The target was a histidine phosphatase family protein from Bacillota.

Target sequence: MEDTIIYLIRHAETVDENGIRNTSEDSQMINEKEILSVQGEEQSKKLSENIELNNLDTIWSSSYTRAKATAKYIANTNNLPLNLDSNLNERKLGNLTELGEFMKDKKTRDPSQEQLLDREFKTSDGESAEETRQRMNKFFDKILKEYEGKRIAVISHRRFHKIFLTKLVRSK

Starting minibinder sequence: MSITIEVEVDEDGAVIVRVSYPGLRPVKIVFIPTSPEDPEEVEEEIEEAVEYAREIMRLIEGRR

Predicted starting complex, target first:
């Protein structure tokens, strides 16, 4: 039985290179539709030429435009359909005003419980770090059951739980 | 008996994470950077690779 191989790929560069270009920062729809930059398109084409990605059994992507655009070249090269799974989507931050207030409040809270509160915190329209982790686990559980011994590409987002980086992630 | 996590960067800049656990079927996690020339990007890929490896490992153990 061959090993299961999962290729994890973050989406390529977007037009909002510094992450601050939309005047409607609270709009989830604008975030979902952010497109690749010209350099991001070139990065994606170069990715599709990587010989390691030449013999895939399946390819999966976040439903966000930037991830799909990154994945399309790889899918085409492999002659595979591109599968989407919203469990791979970037963590919804929701109301950025509420998030900003939470981050300021965080400095006055009891440090011994800060990690737990960060995992459970969410804005009125957002996700907690724990909810994001749980849906990612659902995706990988599905993949490991369905594609045992196969070669799987997964295009998603940089550390979408980064706001809640915890001692657990960096501890031994 | 131990869990082994091995991380390497190959000549093309890919970050390869191998997670081995005695008694479980092996899973290879290969992170392919979009900007391999940027050391900060590579470092962030390694951090993410370790986190994903730990989550996959928990799923594999849960299936036993």
């Amino acid at each position: 039985m061959e090993d299961t191989i999962i290729y994890l790929i973050r989406h390529a560069e977007t037009v909002d290179e510094n992450g601050i270009r939309n005047t409607s920062e609270d709009s989830q729809m604008i975030n979902e539709k952010e497109i690749l930059s010209v350099q991001g398109e070139e990065q994606s084409k170069k990715l599709s030429e990587n010989i390691e990605l030449n013999n895939l059994d399946t390819i999966w992507s976040s439903s966000y435009t930037r991830a799909k655009a990154t994945a399309k070249y790889i899918a085409n090269t492999n002659n595979l359909p591109l599968n989407l799974d919203s469990n791979l989507n970037e963590r919804k931050l929701g109301n950025l005003t509420e998030l900003g207030e939470f981050m300021k409040d965080k400095k006055t809270r009891d440090p011994s419980q800060e990690q737990l509160l960060d995992r459970e915190f969410k804005t009125s329209d957002g996700e907690s770090a724990e909810e994001t982790r749980q849906r990612m686990n659902k995706f990988f559980d599905k993949i490991l059951k369905e594609y045992e011994g196969k070669r799987i590409a997964v295009i998603s987002h940089r550390r979408f739980h980064k706001i809640f980086l915890t001692k657990l992630v960096r501890s031994k | 008996m131990s869990i082994t996590i091995e991380v390497e960067v190959d000549e093309d800049g890919a970050v390869i994470v191998r997670v081995s656990y005695p008694g479980l079927r092996p899973v290879k996690i290969v992170f392919i950077p979009t900007s391999p020339e940027d050391p900060e990007e590579v470092e962030e890929e390694i951090e993410e690779a370790v986190e994903y490896a730990r989550e996959i490992m928990r799923l594999i153990e849960g299936r036993r």

All structures and outcomes here were computed by a predictive model, and none was measured.

The first mutant put glutamate in place of binder Arg54, a helix residue that only grazed target Leu168. It ranked about the same, so the starting design remained the running best. Glu54 made no lasting contact, suggesting that charge mattered little at this peripheral site.

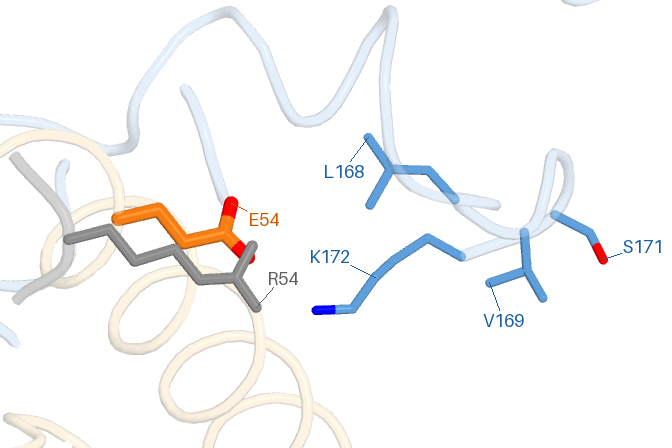
Glutamate in place of Arg54 near target Leu168, with the old side chain gray, the new one orange and target residues blue. In every panel, a dashed line is a polar contact in that particular model; some don't hold up in repeat predictions, and the text doesn't count them.

Arginine was tried in place of Ile56, which packed from the binder's helix against target Phe140. Predicted affinity decreased, and the swap was dropped. No reliable pose emerged, though a charged group would probably be costly to bury on this nonpolar surface.

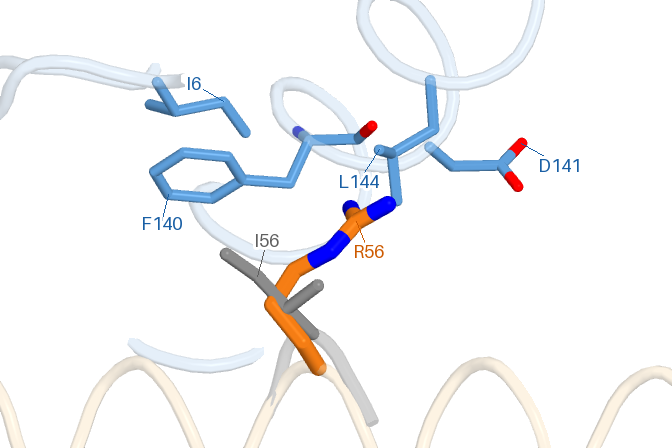
Arginine in place of Ile56, laid onto the earlier pose beside target Ile6, Phe140 and Leu144.

One mutant combined asparagine in place of Pro26 with tyrosine in place of Glu55. The loop proline rested on target Asp3, while the glutamate formed a salt bridge with target Arg133 and a hydrogen bond with Asn137. The ranking was essentially unchanged, and neither swap was kept. Asn26 hydrogen-bonded to target Asp3 and the Thr4 backbone, and Tyr55 packed on Met136, Asn137 and Phe164. Losing the salt bridge and some packing by binder Tyr52 and Arg63 may have offset these gains.

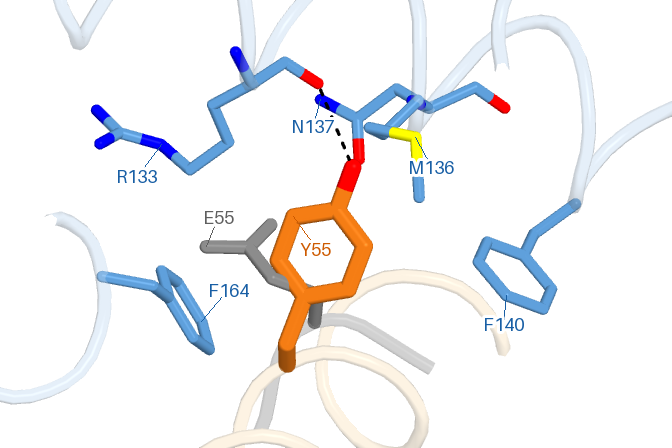
Tyrosine in place of Glu55 among target Arg133, Met136, Asn137 and Phe164.

Arginine in place of Lys28 came together with isoleucine in place of Thr34. The lysine lay on target Ile5, in a binder strand paired with the target's Thr4 and Ile6 backbone; the loop threonine only brushed nearby target residues, including Ala12, Gln43 and Leu47. This mutant ranked better and became the running best. Arg28 kept the pairing and added a salt bridge to target Asp3, while Ile34 packed on Ala12, Gln43 and Leu47. Either the charge pair or the added nonpolar contact could have been responsible.

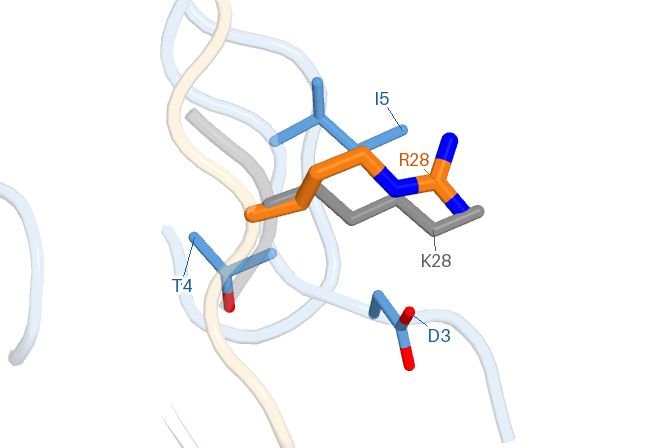
Arginine in place of Lys28 beside target Asp3, Thr4 and Ile5.

Threonine in place of binder Glu47 removed a salt-bridge partner of target Lys162. Predicted affinity held level, and the glutamate was retained. Thr47 found no steady partner, so this bridge apparently contributed little.

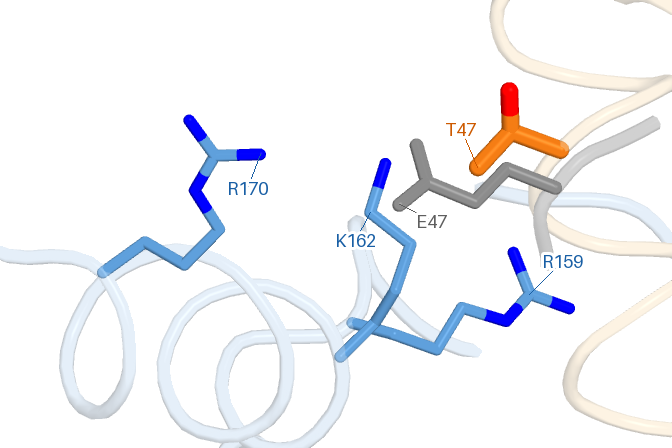
Threonine in place of Glu47 near target Arg159 and Lys162.

Binder Glu41 formed salt bridges with target Arg10 and Arg158. With lysine in its place, the mutant ranked worse and was set aside. Lys41 made no stable contact, and binder Glu48 lost its hold on target Arg159. A positive charge was probably unwelcome among these arginines.

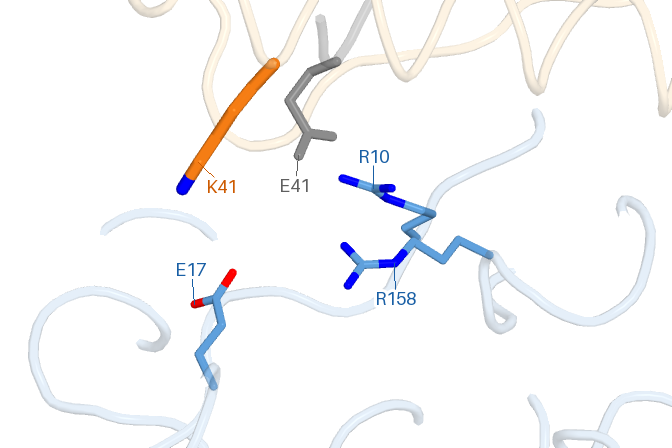
Lysine in place of Glu41 near target Arg10, Glu17 and Arg158.

Isoleucine went in place of binder Val30, which lay against target Tyr7 and made backbone hydrogen bonds to Ile6 and Leu8. Predicted affinity increased, giving a new running best. Ile30 preserved those contacts and also reached target Ile5, while binder Glu44 and Glu48 gained packing on Arg158. The extra carbon likely improved the fit while keeping the branched shape that suits a strand.

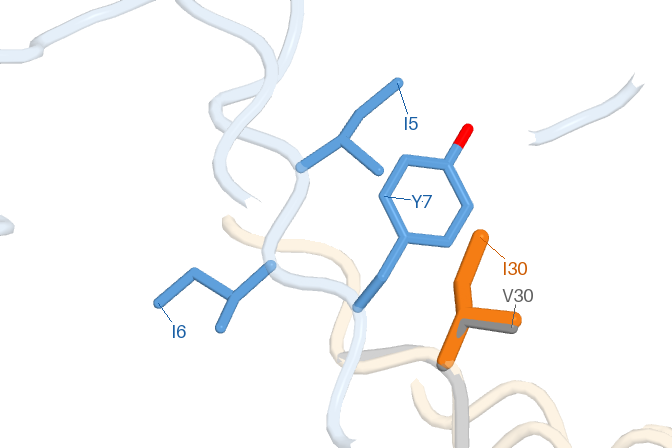
Isoleucine in place of Val30 against target Ile5, Ile6 and Tyr7.

Glutamine in place of binder Ile56 altered the side chain resting on target Phe140. The mutant ranked far worse and was discarded. The binder shifted, Gln56 hydrogen-bonded to the target's Leu165 backbone, and binder Glu41 and Glu44 lost contacts with Arg158. A polar amide seemed a poor substitute for nonpolar packing.

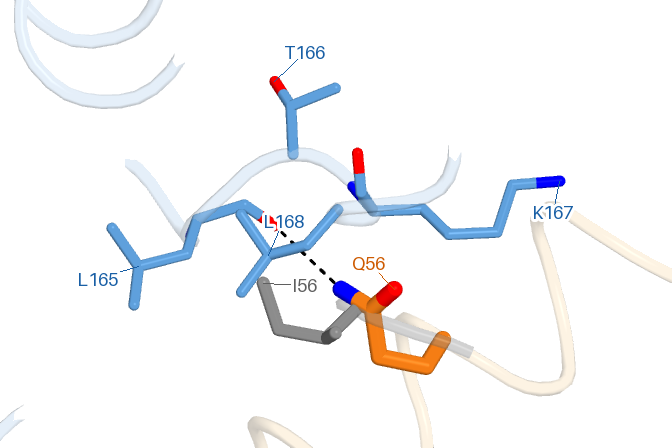
Glutamine in place of Ile56 near target Leu165 and Thr166, with the old binder laid onto the new pose.

On the binder's second strand, glutamine was put in place of Arg18, which formed a salt bridge with target Asp3. Predicted affinity decreased, so arginine stayed. Gln18 had no lasting contact, and the bridge from binder Arg28 to Asp3 also vanished, suggesting that Arg18 helped secure this end of the interface.

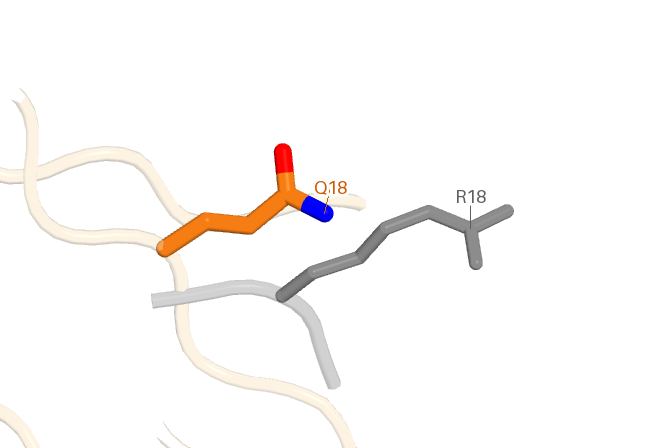
Glutamine in place of Arg18, with the old binder laid onto the new pose and no target residue close enough to draw.

Valine was tried in place of binder Arg28, which engaged target Asp3 and Ile5 and paired with the Thr4 and Ile6 backbone. It ranked on a par with the running best and was not adopted. The binder took a different pose, with Val28 on target Leu8 and Phe164, so the tie said little about the arginine's value in the original arrangement.

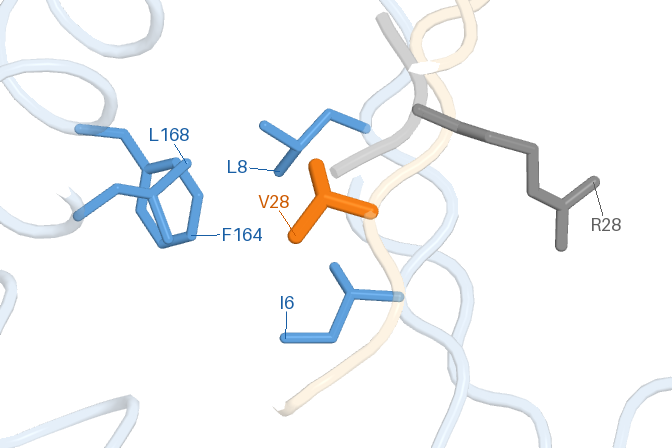
Valine in place of Arg28 near target Leu8 and Phe164, with the old binder laid onto the new pose.

Tyrosine in place of binder Ile56 introduced an aromatic ring where isoleucine met target Phe140. This mutant ranked worse and was dropped. Tyr56 packed on target Leu144 instead, and binder Leu59 also lost Phe140. In these surroundings, the ring apparently could not settle against that phenylalanine.

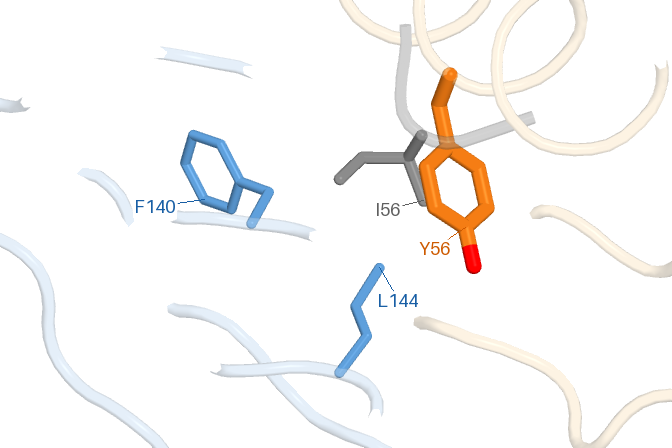
Tyrosine in place of Ile56 beside target Phe140 and Leu144.

Lysine in place of Arg18, the partner of target Asp3, was paired with histidine in place of Tyr52, which packed on target Leu8 and Met136. Predicted affinity decreased, and both swaps were left behind. Lys18 scarcely reached Asp3, while His52 lay against target Leu8, Phe140 and Arg159. The shorter cation or the smaller, more polar ring could have caused the decline.

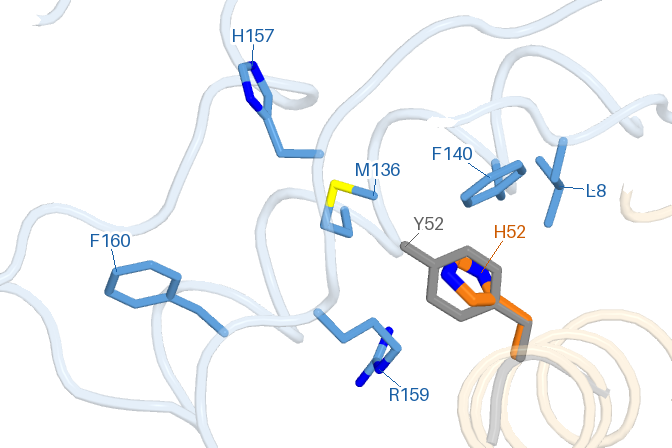
Histidine in place of Tyr52 among target Leu8, Met136, Phe140 and Arg159.

Aspartate in place of binder Glu55 shortened the acid that contacted target Arg133 and Asn137. The mutant ranked better and took over as the running best. Asp55 packed on both residues and formed salt bridges with target Arg159 as well as Arg133. The shorter chain probably held its charge where both arginines could share it.

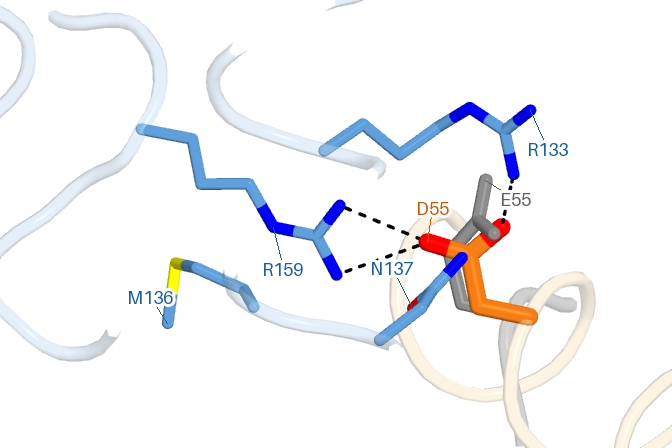
Aspartate in place of Glu55 among target Arg133, Asn137 and Arg159.

Phenylalanine was put in place of binder Ile56, still resting on target Phe140. Predicted affinity decreased sharply, and the swap was not retained. Like tyrosine, Phe56 packed on target Leu144 and missed Phe140, while binder Asp55 lost its packing on Asn137. Nonpolar character was seemingly insufficient without the appropriate fit.

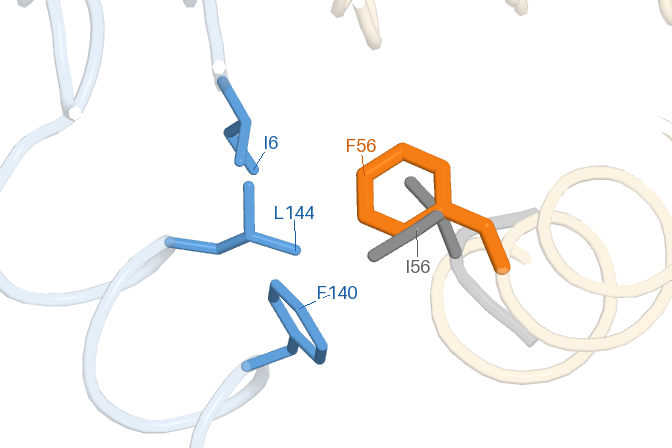
Phenylalanine in place of Ile56 near target Ile6, Phe140 and Leu144.

Glutamine in place of Arg18, which still bridged to target Asp3, was now tried in the binder carrying Asp55. It ranked far worse, leaving the running best unchanged. Gln18 again lacked a steady partner, and binder Arg25 lost contacts with target Glu2 and Gly149, supporting an anchoring role for Arg18.

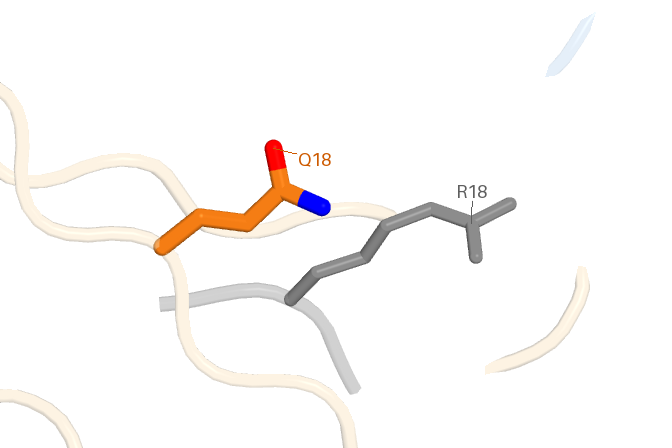
Glutamine in place of Arg18, with the old binder laid onto the new pose and no target residue within drawing range.

Aspartate in place of Glu44 was combined with phenylalanine in place of Ile56. The glutamate bridged to target Arg158 and packed on Ile163, and the isoleucine contacted target Phe140. Predicted affinity increased, and both swaps were kept. Asp44 formed salt bridges with target Arg158 and Lys162, and Phe56 now packed on Ile6, Phe140 and Leu144 together. Because phenylalanine alone had ranked far worse in the same background, Asp44 may have seated the helix so that the ring could fit, although Asp44 was never tried alone.

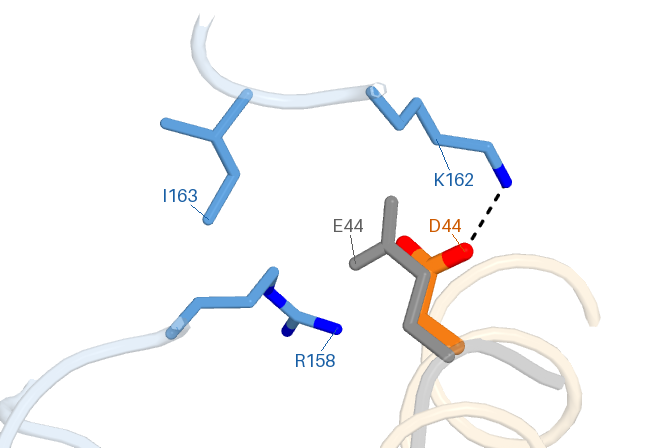
Aspartate in place of Glu44 beside target Arg158, Lys162 and Ile163.

That mutant was the best overall and ranked far better than the start, with a confidently predicted interface. It carried Arg28, Ile30, Ile34, Asp44, Asp55 and Phe56.

Final sequence: MSITIEVEVDEDGAVIVRVSYPGLRPVRIIFIPISPEDPEEVEDEIEEAVEYARDFMRLIEGRR

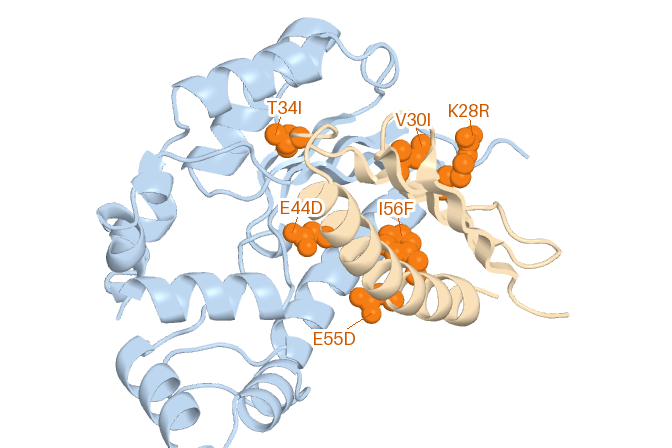
The final complex, with the target pale blue, the binder pale orange and side chains that differ from the start as orange spheres.

For this target, the predictions favored a binder strand, around positions 26 to 32, paired with the backbone of target Thr4, Ile6 and Leu8. Isoleucine at binder position 30 suited target Ile5 and Tyr7, and arginine at 18 suited target Asp3. Arg28 and Ile34 were favored as a pair. Along the binder's helix, acids at 41, 44 and 55 complemented the target's basic patch of Arg10, Arg133, Arg158, Arg159 and Lys162, with the shorter aspartate preferred at 55. Binder Tyr52, Leu59 and a closely fitting nonpolar residue at 56 covered the surface around target Phe140 and Leu144.

The predictions disfavored a positive charge at binder position 41, the loss of Arg18, and charged or polar side chains at 56. An aromatic ring at 56 was favored only as phenylalanine accompanied by Asp44, whereas positions 47 and 54 tolerated the swaps tried.